Engineer: The site on our target, the T3SS negative regulator GrlR from Propionispira, mixes greasy side chains with histidines, a glutamate and exposed backbone. How does a nanobody cover the nonpolar parts without stranding polar groups away from water?

The target is: MEKSLWSVDFHSHDLSFGSGIVAFIENTVVGGDLSFYYVGTYSEKNDELSATVTITQFSPGISVFGQLKECTVIITGKRENSKISFSGYVDQHPELEVVAYMEKLTNI

The starting nanobody, numbered sequentially rather than by an antibody scheme, is: QVQLVESGGGLVQAGGSLRLSCAASGRTSSFKLGGWFRQAPGKEREFVAVVTWSGSYTDYAHSVKGRFTISRDNAKNTVYLQMNSLKPEDTAVYYCAVQRKNDYGPDEEYWGQGTQVTVSS

Analyst: Every structure and binding change here is a model's prediction, not an observation. The site spans the target's strand residues L15 to G18, its loop from G61 to Q67, and nearby H13, L34, H93, E95 and L96. Substitutions are always in the binder, and each trial is compared with the running best.

Engineer: Take T52Y in CDR2. The threonine only grazes target L15 and F17.

Analyst: That brings a predicted gain and becomes the running best. Y52 rests against target L15, V64 and L96 and hydrogen-bonds to the V64 backbone. Binder D59 also picks up a hydrogen bond to the target's Q67 backbone. Tyrosine probably suits the spot because its ring spans nonpolar surface while its hydroxyl reaches a polar partner.

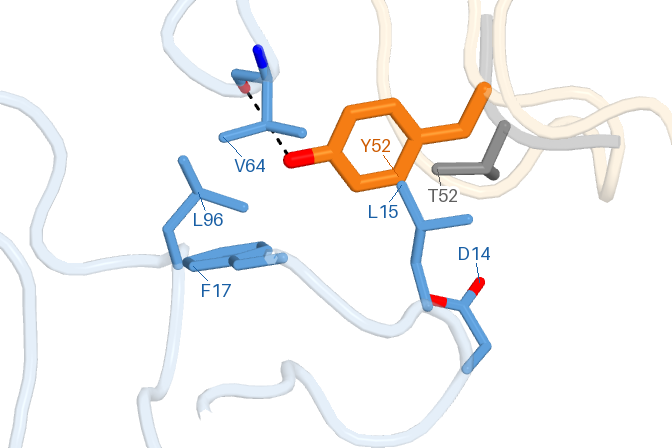
T52Y is shown with target L15, F17, V64 and L96, with the old side chain gray, the new one orange and target residues blue. Dashes in these pictures mark polar contacts in a single prediction; only those that persist from model to model count as bonds in the text.

Engineer: What about L33F? This CDR1 leucine lies against target I62 and V64.

Analyst: The predicted loss is large, and the model cannot place the binder reliably. There are no new contacts to interpret, but a rigid, wider ring may not fit where leucine does.

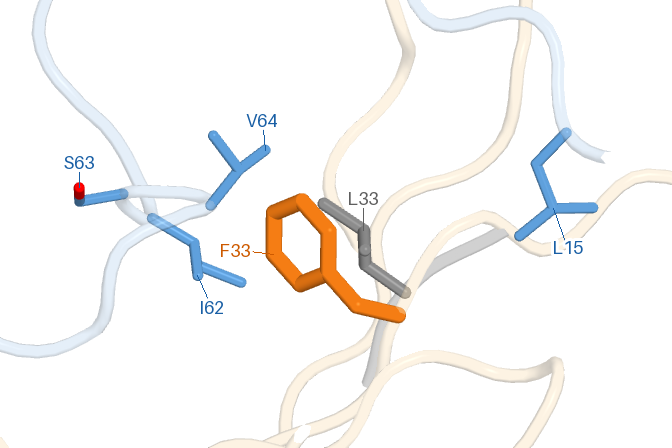
L33F is shown with target L15, I62, S63 and V64.

Engineer: And Y52S, replacing the tyrosine that meets target L15, V64 and L96?

Analyst: Predicted binding is greatly reduced, with no dependable structure for the complex. Serine keeps a hydroxyl but presumably holds it too far from the V64 backbone, and it has no ring to cover the nonpolar residues.

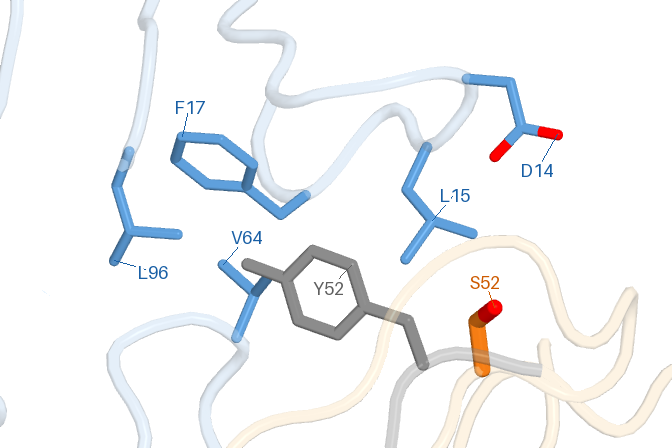
Y52S appears beside target L15, F17, V64 and L96.

Engineer: D59N changes the CDR2 aspartate that touches target G66 and hydrogen-bonds to the Q67 backbone. What happens?

Analyst: It gives a predicted loss. N59 only brushes target F65, G66 and H93. Its backbone hydrogen bond goes, as does the one from binder Y52 to target V64. The two side chains are similar in size, so the carboxylate, a stronger hydrogen-bond acceptor than an amide, probably matters.

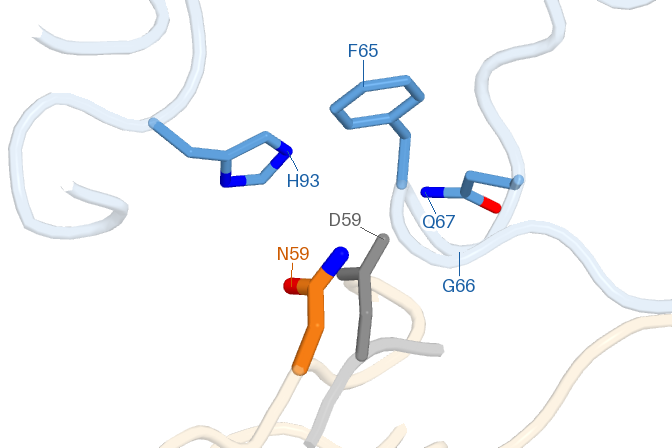
D59N is drawn with target F65, G66, Q67 and H93.

Engineer: S54K, also in CDR2, replaces a serine that hydrogen-bonds to target D14.

Analyst: Predicted binding is reduced. K54 makes only glancing contact with target H13 and D14, and no salt bridge appears, though binder Q99 gains a hydrogen bond to the target's I62 backbone. Lysine may be too long and mobile to settle here, despite the opposite charge nearby.

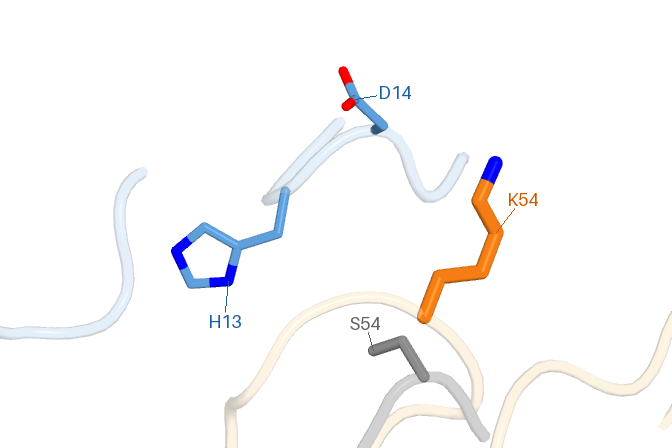
S54K is shown with target H13 and D14.

Engineer: How does T28S+Y52T+R100F+N102T fare? Y52 has its contacts with target L15, V64 and L96, while T28 in CDR1 and R100 and N102 in CDR3 have no lasting ones.

Analyst: The result is a large predicted loss, with no trustworthy binding geometry. Removing the tyrosine plausibly contributes, but the starting design has a modelled interface with T52, so the other substitutions may share the blame.

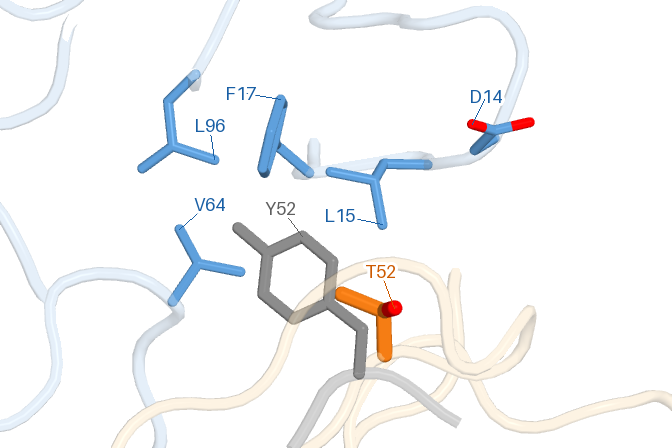
Y52T, one substitution of this set, is shown with target L15, F17, V64 and L96.

Engineer: Consider Y57W in CDR2. The tyrosine hydrogen-bonds to target H93 and leans on E95 and L96.

Analyst: Predicted binding is greatly improved, and this is the new running best. W57 lies across target F65, G66, H93, E95 and L96 and hydrogen-bonds to E95. The broader indole likely bridges these two target loops, with its NH supplying a donor for the glutamate.

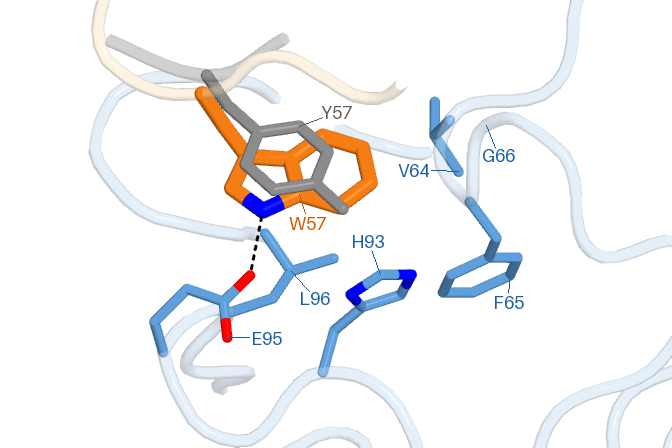
Y57W is drawn with target F65, G66, H93, E95 and L96.

Engineer: V98E is in CDR3, where the valine just skims target I62.

Analyst: A large predicted loss follows. The binder shifts on the target, and E98 finds no consistent partner. A longer, charged side chain may disturb the base of CDR3, which could matter more than the valine's faint contact.

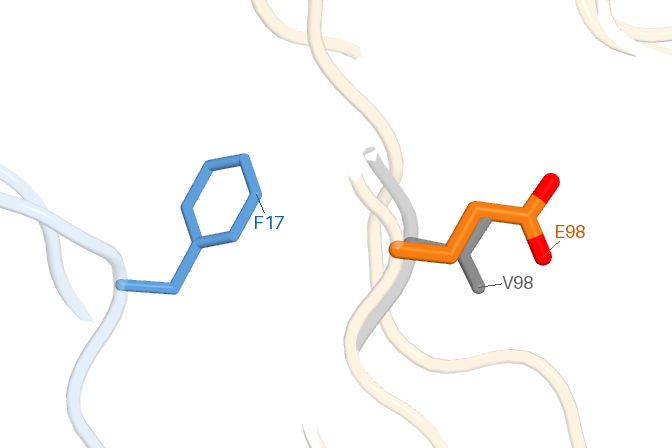
V98E is shown near target F17, with the old binder overlaid on the new pose.

Engineer: And V98T, at that same valine beside target I62?

Analyst: Predicted binding is essentially unchanged, so the running best keeps valine. T98 has no persistent target contact, and binder Q99 takes over from A97 against target I62. Threonine is uncharged and shaped like valine, which may explain why it is tolerated and glutamate is not.

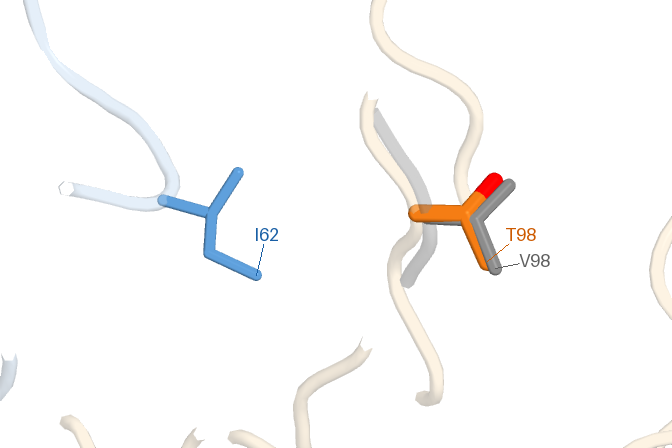
V98T appears with target I62.

Engineer: What of K32T+S54T+Q99L+D107L? In CDR1, K32 touches target L15 and hydrogen-bonds to the S16 backbone. S54 bonds to target D14. In CDR3, Q99 bonds to the target's I62 backbone, and D107 has no regular partner.

Analyst: Together they give a predicted gain, and all are carried into the running best. T32 and L107 meet target F17, T54 meets L15, and L99 meets I62. Binder W111 also reaches target I62, and the backbone of binder Y60 bonds to target Q67, while binder L33 and A97 ease away from I62. Trading exposed hydrogen bonds and charges for nonpolar contact probably suits this greasy patch, but no single substitution can take the credit.

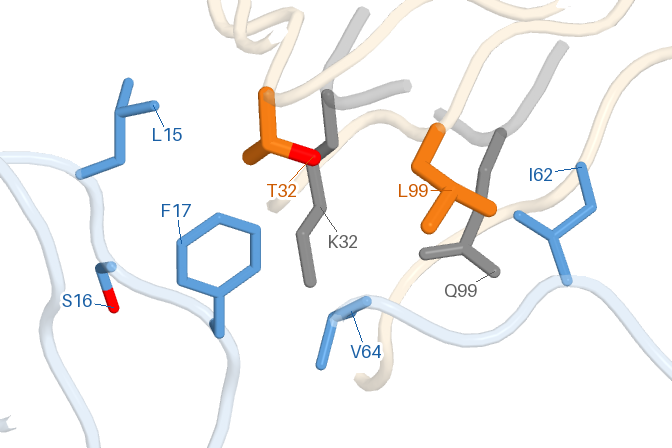
K32T and Q99L are shown with target L15, S16, F17 and I62.

Engineer: A97P alters the alanine at the start of CDR3, now only lightly touching target I62.

Analyst: Predicted binding is reduced, even though P97 makes fuller contact with I62. The contacts don't explain that. Proline lacks a backbone NH and restricts the chain, so it may strain the strand leading into the loop.

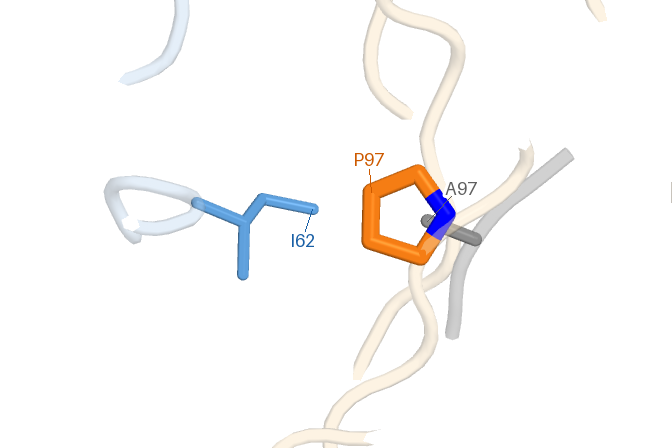
A97P is drawn with target I62.

Engineer: What does Y52I do? The tyrosine now contacts target H13, L15, F17 and L96 and still bonds to the V64 backbone.

Analyst: It produces a large predicted loss. I52 keeps H13, L15 and F17 but loses L96 and the hydrogen bond. Binder W57 also loses its bond to target E95. Being nonpolar seems insufficient here, and tyrosine's reach may help hold the rest of CDR2 in place.

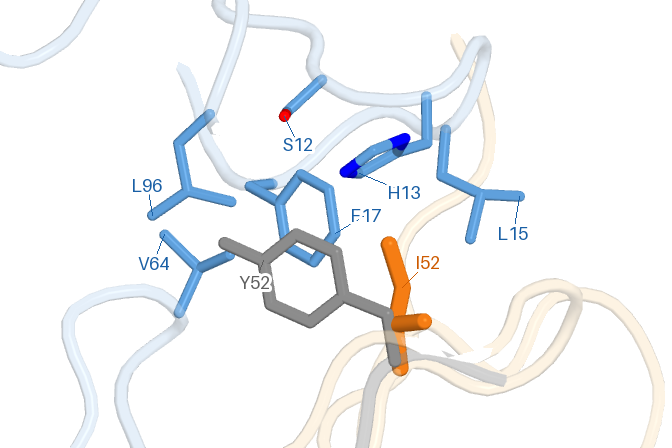
Y52I is shown with target H13, L15, F17, V64 and L96.

Engineer: Take Y52N+D59R+P106A+L107K. Y52 and D59 bond to the target backbone at V64 and Q67, while in CDR3, P106 touches target L34 and L107 touches F17.

Analyst: Predicted binding is sharply reduced, and no reliable complex emerges. The set removes an aromatic ring, reverses a charge, frees a constrained backbone and puts lysine where leucine covered a phenylalanine. Any of these could hurt, and their effects can't be separated.

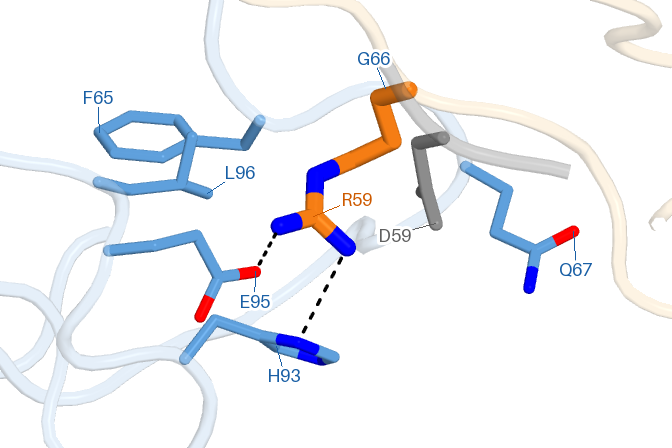
D59R, from this set, appears with target F65, G66, Q67 and H93.

Engineer: How about T32G, where the threonine sits against target F17?

Analyst: The predicted loss is large. G32 makes only a faint contact with target L15, and binder T54 loses its own contact there. Glycine probably both uncovers F17 and loosens CDR1.

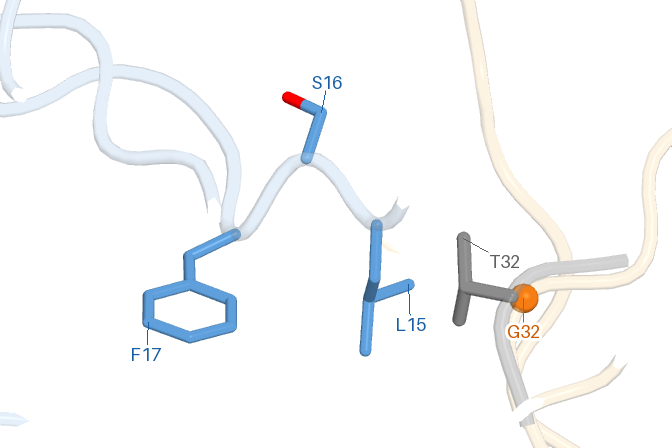
T32G is shown with target L15, S16 and F17.

Engineer: L107F changes the leucine that also lies against target F17.

Analyst: That is a predicted loss. F107 keeps F17 and adds target V64, but binder T32 loses its contact with F17. The larger ring may displace a useful neighbour, so reaching more of the target need not mean a better fit.

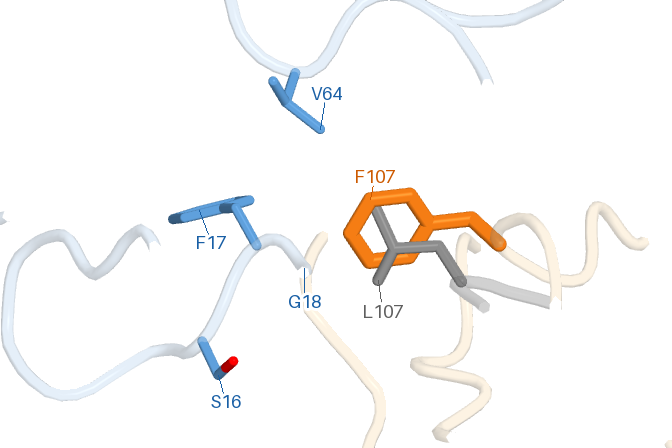
L107F is drawn with target S16, F17, G18 and V64.

Engineer: Consider Y52T+W57F+L99Q+L107D. Y52 spans target H13, L15, F17 and L96 and bonds to V64, W57 covers the patch around target E95, and the leucines meet target I62 and F17.

Analyst: Predicted binding is greatly reduced. T52 retains only target L15, and F57 touches V64 and L96 without bonding to E95. Q99 and D107 make only marginal contacts, and binder D59 loses its bond to target Q67. Nonpolar coverage and hydrogen bonds go together, a likely cause that can't be pinned on one substitution.

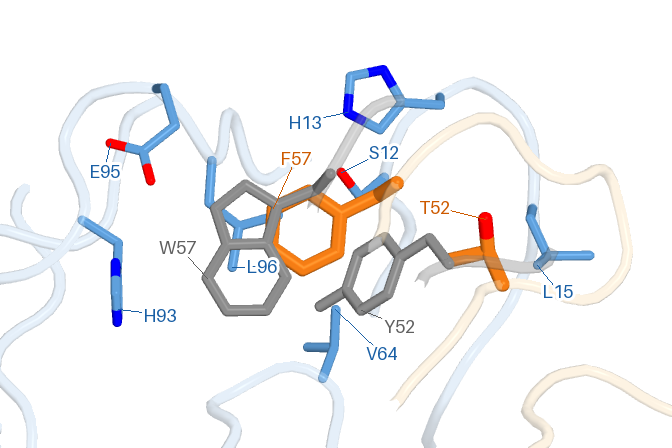
W57F and Y52T are shown with target L15, V64, H93, E95 and L96.

Engineer: And W57Y alone? The tryptophan covers target F65, G66, H93, E95 and L96 and bonds to E95.

Analyst: This reversal gives a large predicted loss. Y57 touches target H13, E95 and L96 but gives up F65, G66, H93 and the hydrogen bond. A new bond from binder S56 to target H13 doesn't compensate. The indole's breadth and donor position seem to matter beyond simply being aromatic.

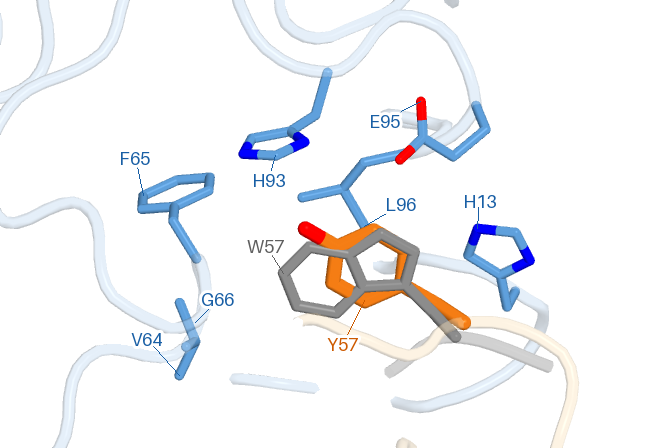
W57Y appears with target H13, F65, G66, H93, E95 and L96.

Engineer: S56Y replaces that CDR2 serine, which rests against target H13.

Analyst: Predicted binding is much reduced. Y56 still touches H13, so the contacts offer no explanation. One possibility is that this turn of the loop accommodates a bulky side chain poorly.

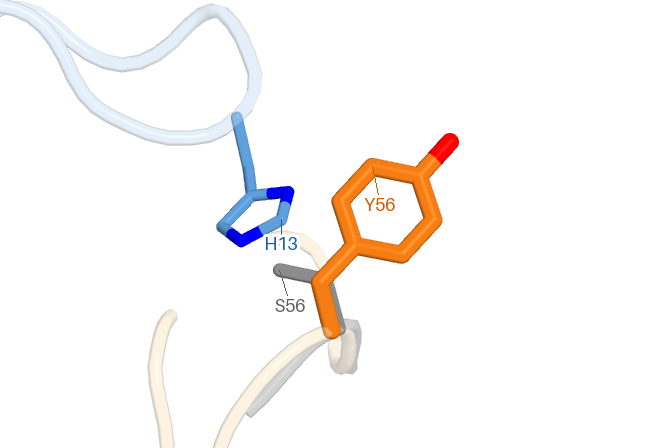
S56Y is shown with target H13.

Engineer: What about Y52L, again replacing the tyrosine that touches target H13, L15, F17 and L96 and bonds to V64?

Analyst: It is a predicted loss, though smaller than with isoleucine. L52 keeps H13, L15 and F17 but lacks L96 and the hydrogen bond. Binder W57 retains its bond to target E95, which may account for the milder effect. Leucine apparently supplies only part of what tyrosine offers.

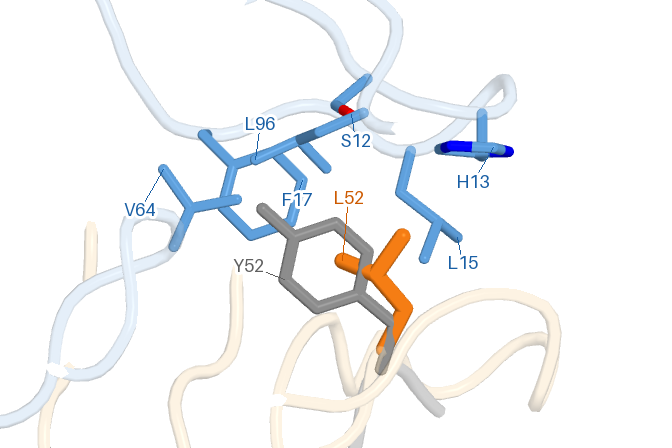
Y52L is drawn with target H13, L15, F17, V64 and L96.

Engineer: Which design is best overall?

Analyst: The one carrying K32T+T52Y+S54T+Y57W+Q99L+D107L. It shows a large predicted gain over the start, and the model is confident of its interface.

Its sequence is: QVQLVESGGGLVQAGGSLRLSCAASGRTSSFTLGGWFRQAPGKEREFVAVVYWTGSWTDYAHSVKGRFTISRDNAKNTVYLQMNSLKPEDTAVYYCAVLRKNDYGPLEEYWGQGTQVTVSS

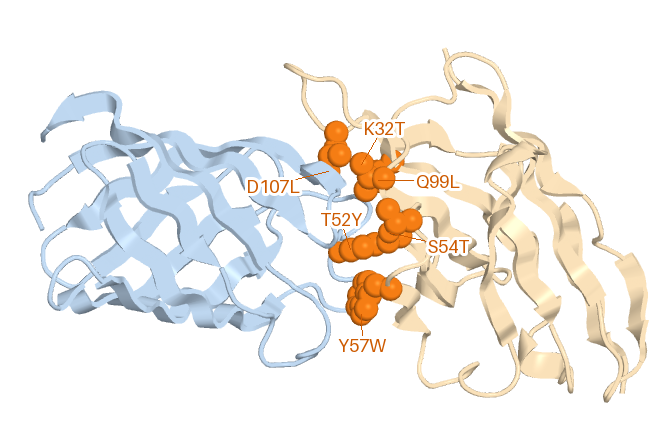
The whole final complex has the target in pale blue, the binder in pale orange and the side chains that differ from the start as orange spheres.

Engineer: So what does this target want from a binder?

Analyst: The predictions favor CDR2 side chains that combine a close fit with a well-placed polar group. Binder Y52 covers the target's L15, F17 and L96 while bonding to the V64 backbone. Binder W57 bridges the target's F65 and H93 loops and bonds to E95, and binder D59 offers a carboxylate to the target's Q67 backbone.

Around those, they favor moderately sized, uncharged side chains: binder T32 and L107 on target F17, T54 on L15, L33 on V64 and L99 on I62, though the threonines and the CDR3 leucines earn their predicted gain as a group. Binder F37, E109 and W111 complete the cover of target I62, and E109 bonds to its backbone.

They disfavor smaller replacements at binder positions 52 and 57, aromatic rings at 33, 56 and 107, glycine at 32, lysine at 54, asparagine at 59, proline at 97 and glutamate at 98. Extra bulk is favored where it extends the fit and also supplies a hydrogen bond.